# Side-chain requirements of a minibinder against a Brevundimonas polyketide cyclase family protein

Target sequence: MDFRVENKIGVPATSDALWEVLSDLGRWPHWNPVFVEAEGALGFGAPLSLVERIEGLGERRVQARLGDWVPYSKLVWAEKRGWQFTSTRYVLIDEIARGSCIVTNGEIYGGMRGESWFMKHRRSLRLACETMNEALRDQALARES

Starting binder, a 64-residue minibinder: MSNAEYRQQKREEQRPFRIMQLIFAFKFYREMGFPLDQIKTILYATAQDPLEREDVADVIEALA

A model of the two together, with the target as the first chain:
């Protein structure tokens, strides 16, 4: 069983437009209700410091590292706090036709504390993925209009 | 160009970078201390098409 939440939406925008918004990590607080502080730069394994706000759960500091990232296509970051907790967050962009993308926002939890966190809060965690997806869509469309 | 042809062209243009990135990602998660099962879950969850899933399988077999 995977301890995972995921949301997918269609966005009538190019992968270029979505990536320009997503990859500007320090600007996330400007458009993204889920990450109210963000500091980092693109680079494999680079530190990414975030403050995540999830409705009903408050705020938490995320001390992550960037994992796999592919321009116009995916951004992945992961946090590991000892052996008991992992989380891996991903945003995927799939341009299925010119100017039409499917965007996936998801998170996978591991370790005993991460699995417990998922089981206790899965609906709020899924909603956070959905909220970020919608904010990303709206910001990308605003920039293209 | 059809939508299917456009998607295929994009996938092929990115494949060399994708394989290298998958290798780096696998090694990154291993160095962070992720167990193999979790690394597999992450790599398959972030694979975006059948060719990438095949590449993930190849990387896991080669490096695991």
């Amino acid at each position: 069983m995977d301890f995972r939440v995921e949301n997918k939406i269609g966005v009538p925008a190019t992968s270029d437009a979505l990536w320009e918004v997503l990859s500007d990590l320090g600007r996330w607080p400007h458009w993204n209700p889920v990450f109210v502080e963000a500091e980092g730069a693109l680079g494999f394994g680079a530190p990414l410091s975030l403050v995540e706000r999830i409705e009903g759960l408050g705020e938490r500091r995320v001390q992550a590292r960037l994992g796999d990232w592919v321009p116009y296509s995916k951004l992945v970051w992961a946090e590991k706090r000892g052996w008991q907790f992992t989380s891996t967050r991903y945003v995927l962009i799939d341009e299925i036709a010119r100017g039409s993308c499917i965007v996936t926002n998801g998170e996978i939890y591991g370790g005993m504390r991460g699995e417990s966190w998922f089981m206790k809060h899965r609906r709020s965690l899924r909603l956070a993925c959905e909220t970020m997806n919608e904010a990303l869509r709206d910001q990308a469309l605003a920039r293209e209009s | 160009m059809s939508n299917a042809e456009y998607r295929q062209q994009k996938r092929e243009e990115q494949r060399p970078f994708r394989i290298m990135q998958l290798i780096f990602a696998f090694k990154f998660y291993r160095e962070m201390g992720f167990p193999l099962d979790q690394i597999k879950t992450i790599l398959y969850a972030t694979a975006q098409d059948p060719l990438e899933r095949e590449d993930v399988a190849d990387v896991i077999e080669a490096l695991a």

The target is a Brevundimonas protein annotated as polyketide cyclase / dehydrase and lipid transport, and the site is formed mostly by its β-strands. The binder's first helix lies across target F44, G45 and R65 to D68, and its second covers target T86, T88, Y90 and L92. From the third helix, binder E52 forms a salt bridge with target K74.

All structures and binding changes here are a model's predictions, not measurements. Each round makes one or more substitutions in the parent, the best design up to that point.

## Helix 1 and the central strands

Round 1 combines Y6R, Q21A, Y29K and Q38A, and the result is a large predicted loss. The model cannot place this variant reliably, so its contacts are unknown. In the parent, binder Q21 rests against target D68, Q38 hydrogen-bonds to target T86, and Y29 grazes a mostly uncharged surface around target A78. A lysine may suit that surface badly, but the four effects cannot be separated. The parent stays.

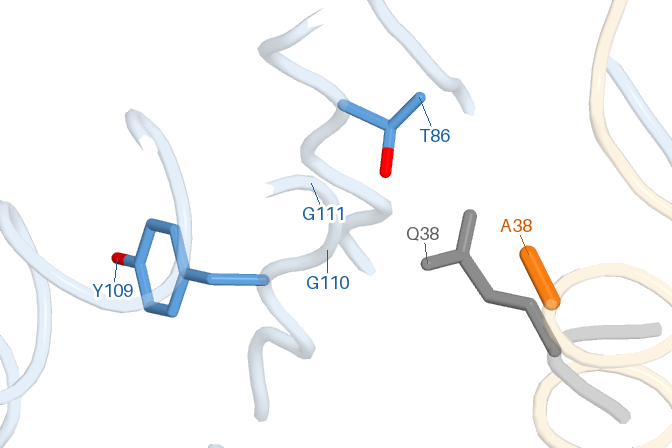
The binder's Q38A substitution beside target T86, Y109, G110 and G111, with the old side chain gray, the new one orange and target residues blue. Throughout, dashed lines are the polar contacts of just the one model drawn; a bond that most other predictions lack is treated as absent in the text.

In round 2, Y6F leaves predicted binding unchanged and is not kept. Neither ring holds a lasting contact with the target in these models, so the hydroxyl has no evident partner to lose.

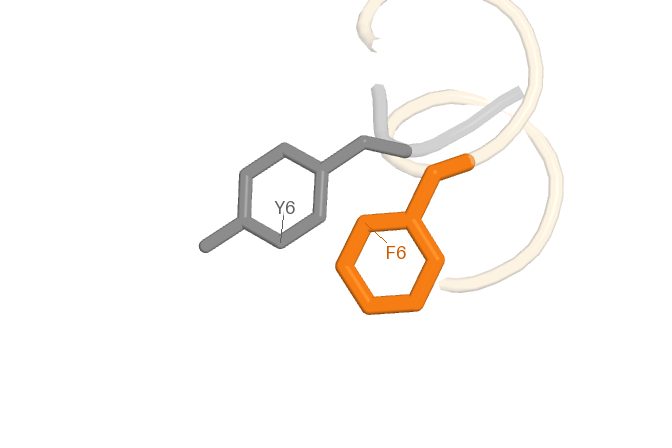
Y6F, with the old binder overlaid on the new pose and no target residue near enough to draw.

Round 3 makes Y29F, which gives a predicted gain. Whereas the tyrosine only brushes the target, the phenylalanine settles against target G67, A78 and T88, and binder Q21 picks up target V70. These small target residues probably accept a plain aromatic ring more readily than one bearing a hydroxyl, which is costly to bury without a partner. This variant becomes the parent.

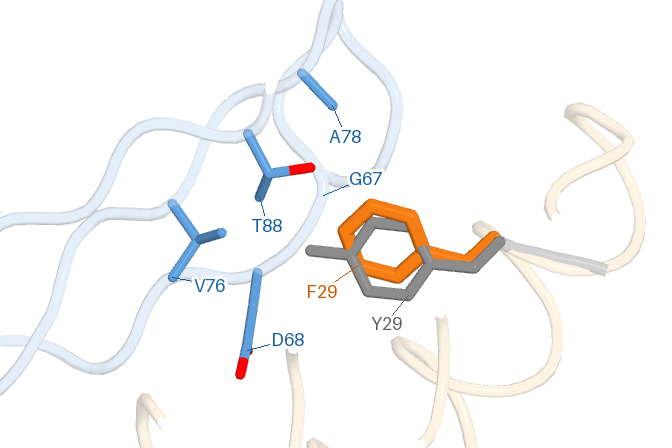
Y29F with target G67, D68, V76, A78 and T88.

## Helix 2 and the outer contacts

With E12A, Q38K and T41R in round 4, predicted binding is essentially level. Binder position 12 is off the interface either way. K38 gives up the hydrogen bond to target T86 and only skims target Y109, G110 and E115, while R41 keeps the contact with target I108 and extends to D2. The hydrogen bond may be dispensable, or the new contact may offset it. None of the three is retained.

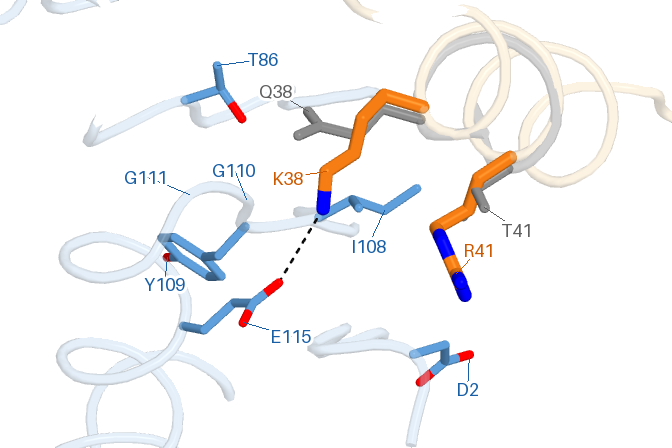
Q38K and T41R near target D2, T86, I108, Y109, G110 and E115.

Round 5 introduces N3P, Y6A, Q21G and E52A, with no appreciable change in predicted binding. In the current parent, binder N3 skims target I96 and A97, Y6 hydrogen-bonds to target E95, Q21 to the backbone of target W69, and E52 pairs with target K74. All of these contacts disappear, while binder A45 gains target Y90. The contacts do not explain why so much loss is tolerated. The parent is kept.

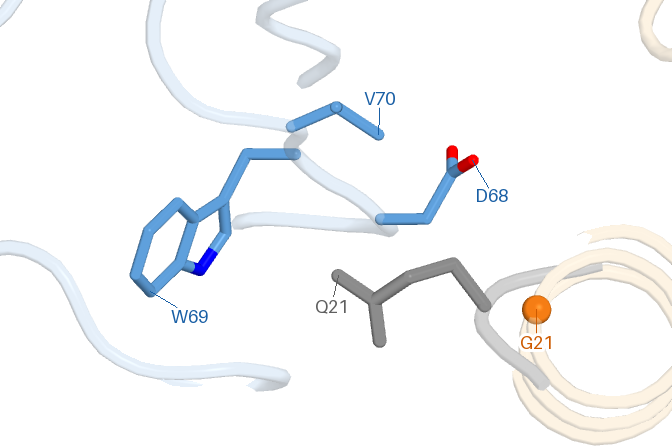
Q21G opposite target D68, W69 and V70.

A25S, made alone in round 6, is a neutral change to predicted binding and is set aside. Serine sits against target D68 just as alanine does, suggesting that either small side chain fits this part of helix 1.

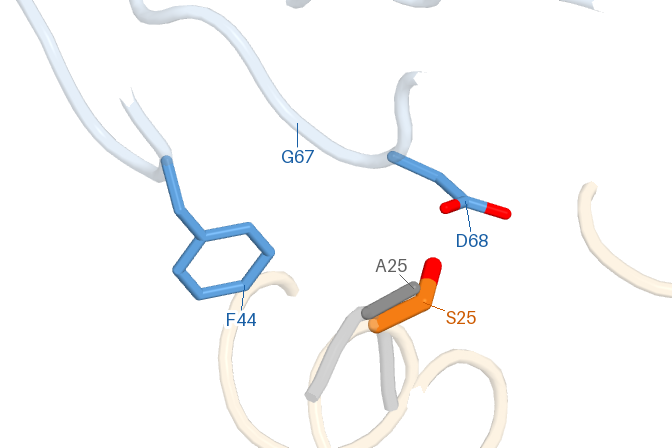
A25S beside target F44, G67 and D68.

## The F44 patch and its surroundings

Round 7 brings together E13A, Q21N, A25S and F28V, and the variant is a better predicted binder. The binder's F28 spans target F44, G45 and R65 to G67, whereas V28 touches only G45 and R65. N21 keeps the hydrogen bond to the backbone of target W69 and adds contact with F44 and D68, and S25 now hydrogen-bonds to the backbone of target D68. Binder F17 and M20 also reach target F44, while position 13 remains uninvolved.

Shorter side chains may let helix 1 sit closer to the target's backbone. A25S does nothing alone on this same parent, so any contribution it makes depends on the others. All four substitutions are carried forward.

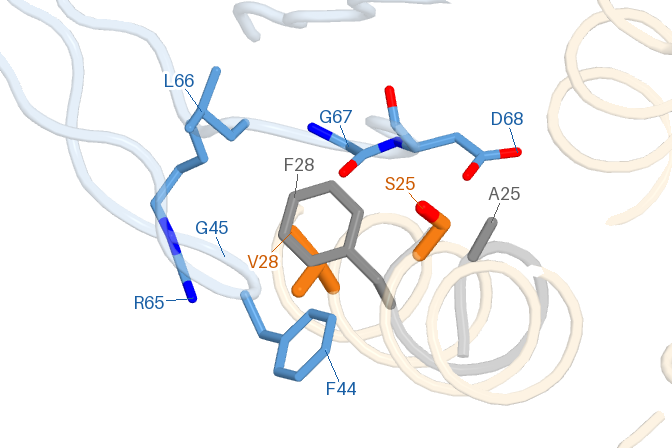
F28V and A25S against target F44, G45 and R65 to D68.

In round 8, F17H, S25L and A47S sharply reduce predicted binding. H17 loses the phenylalanine's contacts with target F44, W69, V70 and P71. L25 still meets target G67 and D68 but cannot form serine's hydrogen bond, and position 47 remains marginal to target K74. Binder Q14, R18 and M20 lose contacts too, as though a bulky leucine or a more polar ring had loosened helix 1. The set is discarded.

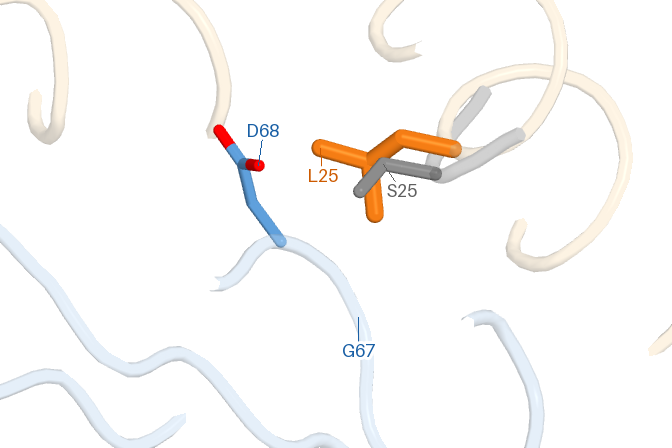
S25L next to target G67 and D68.

G33Y, in round 9, has no clear effect on predicted binding. The glycine lies in the binder loop after helix 1 and makes a backbone hydrogen bond to target K80, a residue that the tyrosine merely grazes. That bond appears inessential, although a new contact between binder F29 and target T88 may compensate. Glycine stays.

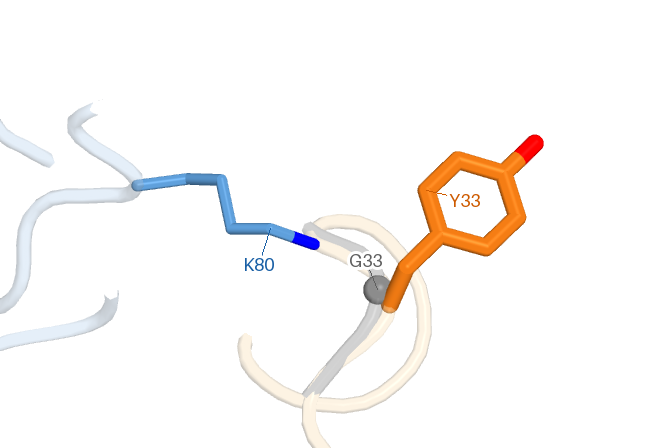
G33Y beside target K80.

Round 10 tests M20Q, and predicted binding holds steady. Glutamine, similar in length to methionine, leans on target F44 in the same way, so this binder position does not seem to need a fully nonpolar side chain. The parent is unchanged.

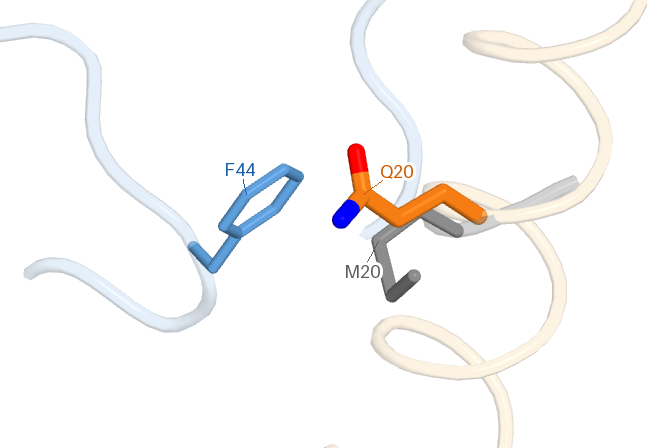
M20Q against target F44.

## The start of helix 1 and the charged contacts

The round 11 substitutions, Y6R, K10Y and F24L, yield neither a predicted gain nor a loss. R6 abandons the tyrosine's contacts with target E95 and R98, and Y10 forfeits the lysine's hydrogen bond to target S15 and salt bridge with E95. L24 still covers target F44. The polar contacts at this end of the binder may count for little, perhaps because water competes for them. The variant is not adopted.

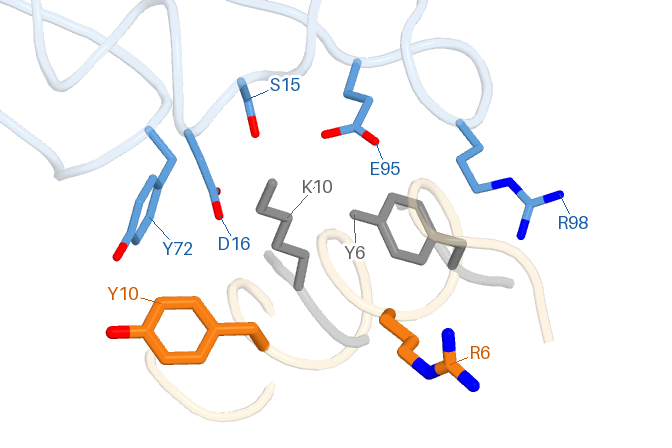
K10Y and Y6R near target S15, D16, Y72, E95 and R98.

Round 12 applies Y6F, F17I and F24Y, and predicted binding is improved. F6 lacks the hydrogen bond to target E95 but lies against E95, A97 and R98, and the neighboring binder R7 gains a salt bridge with target D94. I17 has only glancing contact with target V70 and P71, while Y24 preserves the contact with target F44. Binder V28 now also meets target F44, and F29 regains target G67.

A small reseating of helix 1 could account for the gain, but no single substitution can be credited. Y6F is neutral in round 2, albeit in a pose where it is off the target. All three enter the parent.

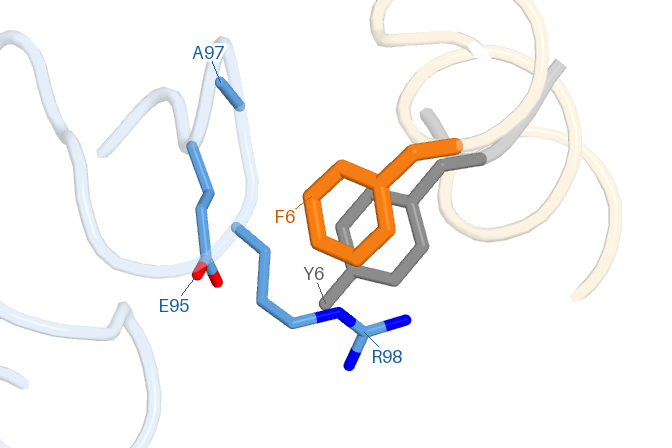
Y6F with target E95, A97 and R98.

In round 13, E52V produces a predicted loss and is dropped. Valine cannot replace the glutamate's salt bridge with target K74, and binder V28 and F29 lose contact with target F44 and T88, respectively. The charge pair may matter in this parent, but E52A is tolerated within the round 5 combination. Valine's branched side chain, which is less favorable in a helix, could therefore share the blame.

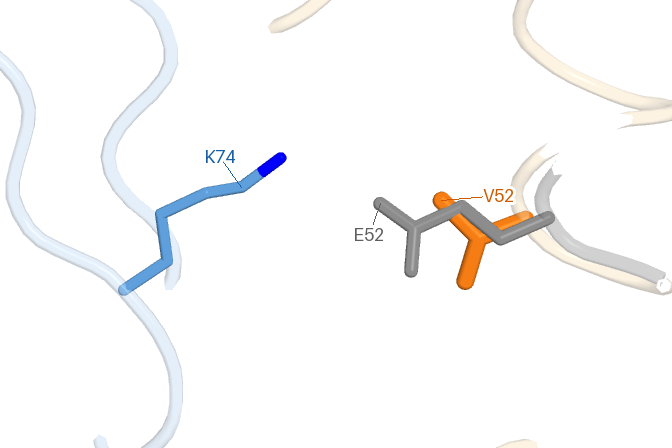
E52V opposite target K74.

## Along the binding face of helix 1

Round 14 combines Y24R, V28F and Q38E to give a poorer predicted binder. R24 still touches target F44, and E38 keeps the hydrogen bond to target T86 but leaves G110. The restored F28 again spreads over target F44, G45 and R65 to G67, yet binder F29, F34 and T46 lose target G67, A78 and V76, respectively. The large ring may prop its neighbors away from the sheet, which would agree with round 7, though neither round isolates it. The parent stands.

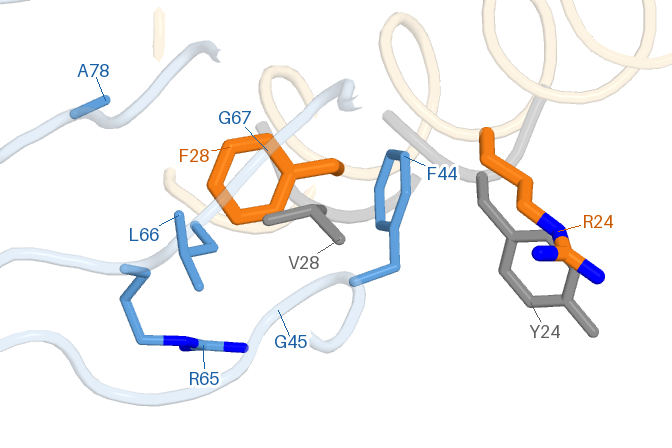
V28F and Y24R near target F44, G45, R65 to G67 and A78.

Predicted binding after Q14R, in round 15, is reduced. The binder's glutamine hydrogen-bonds to the backbone of target P71, whereas arginine rests against target Y72 instead. Binder E52 also comes close to the like-charged target D68. The glutamine's length and amide probably suit the backbone contact better, and it is retained.

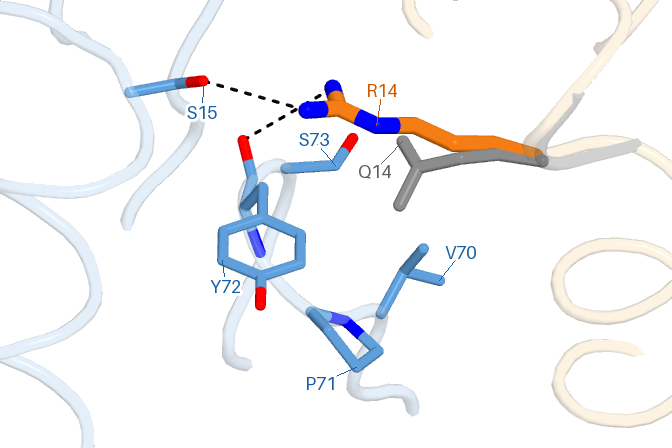
Q14R beside target S15 and V70 to S73.

Round 16 makes K10H, I17W, N21F and I42L, and the predicted loss is large. H10 loses the links to target S15 and E95, and W17 finds no stable contact. F21 touches target F44 and W69 but lacks the asparagine's hydrogen bond, while L42 meets target T88 as isoleucine does. Binder N3 moves from target A97 to S15, D16 and Y72, and F6 leaves target E95 and A97. Two larger side chains may be displacing helix 1, although the cause is not isolated. None is kept.

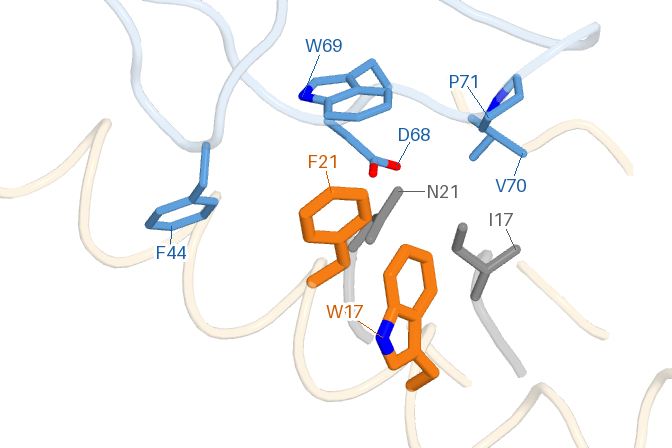
N21F and I17W near target F44 and D68 to P71.

With L22A in round 17, predicted binding is about the same. Leucine and alanine alike make only fleeting contact with target D68, so binder position 22 seems to contribute little directly. Leucine remains in the parent.

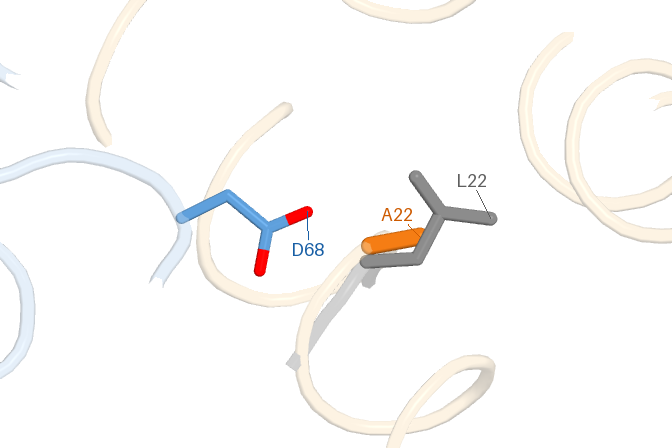
L22A near target D68.

V28R, in round 18, makes a much poorer predicted binder and is rejected. The valine nestles against target F44 and G45. Arginine keeps only G45 and brings its positive charge close to target R65, while binder F29 loses target G67 and T88. Since phenylalanine at this position can lie against R65, charge repulsion is a likelier cause than size alone.

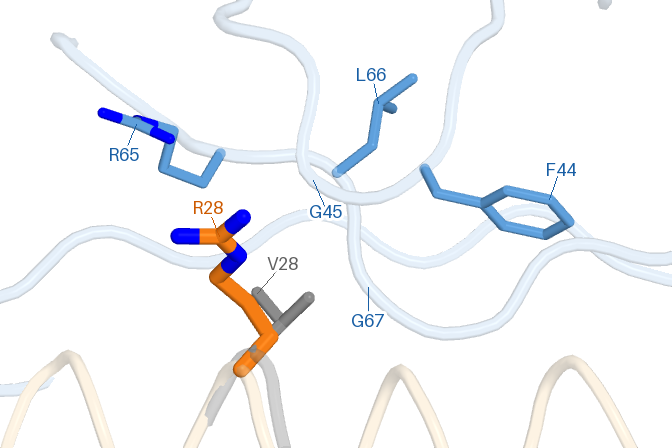
V28R with target F44, G45 and R65 to G67.

Round 19 substitutes M32L, which lowers predicted binding. Both side chains contact target R65 and A78, but with leucine, binder V28 loses target F44 and G45, and F29 loses target G67. Methionine's slender, flexible chain probably fits here without disturbing its neighbors, whereas branched leucine may shift the end of the helix. Methionine is kept.

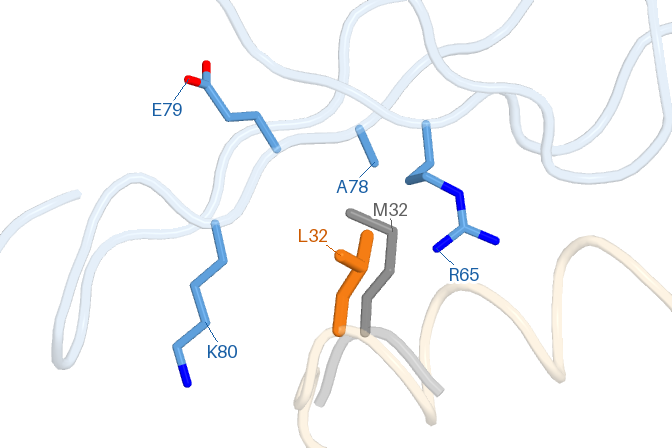
M32L beside target R65, A78, E79 and K80.

## What the target asks of a binder

The best design is the round 12 variant, which differs from the start by Y6F, E13A, F17I, Q21N, F24Y, A25S, F28V and Y29F. It is a far better predicted binder than the starting design, and its interface is modelled with confidence.

Final sequence: MSNAEFRQQKREAQRPIRIMNLIYSFKVFREMGFPLDQIKTILYATAQDPLEREDVADVIEALA

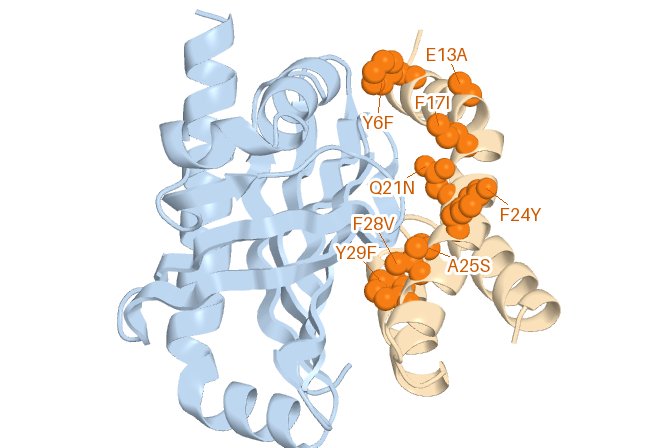
The final complex, with the target pale blue, the binder pale orange and side chains that differ from the start as orange spheres.

The predictions favor a close-fitting, uncharged surface on the later turns of the binder's first helix. Single substitutions support phenylalanine over tyrosine at position 29, against target G67, A78 and T88, and methionine over leucine at 32, against target R65 and A78. They also support valine over arginine at 28, beside target F44 and G45. Evidence from combinations points to a small residue at 25, asparagine at 21 for the backbone of target W69, and a ring or leucine at 24 for target F44.

Among the polar contacts, the predictions prefer glutamine to arginine at binder position 14, for the backbone of target P71, and glutamate to valine at 52, opposite target K74. Binder F34, I42, T46 and Q48 complete the interface across target A78 and T86 to I93, but their requirements are largely untested. Binder positions 6, 10, 20, 22 and 33 each tolerate at least one replacement.

The clearest thing to avoid is positive charge at binder position 28, next to target R65. Lysine at 29 and bulky replacements at 21 and 25 are also suspect, though they appear only in combinations with large predicted losses. A larger side chain that touches more of this target does not necessarily help, and the models generally favor those that leave their neighbors seated against the sheet.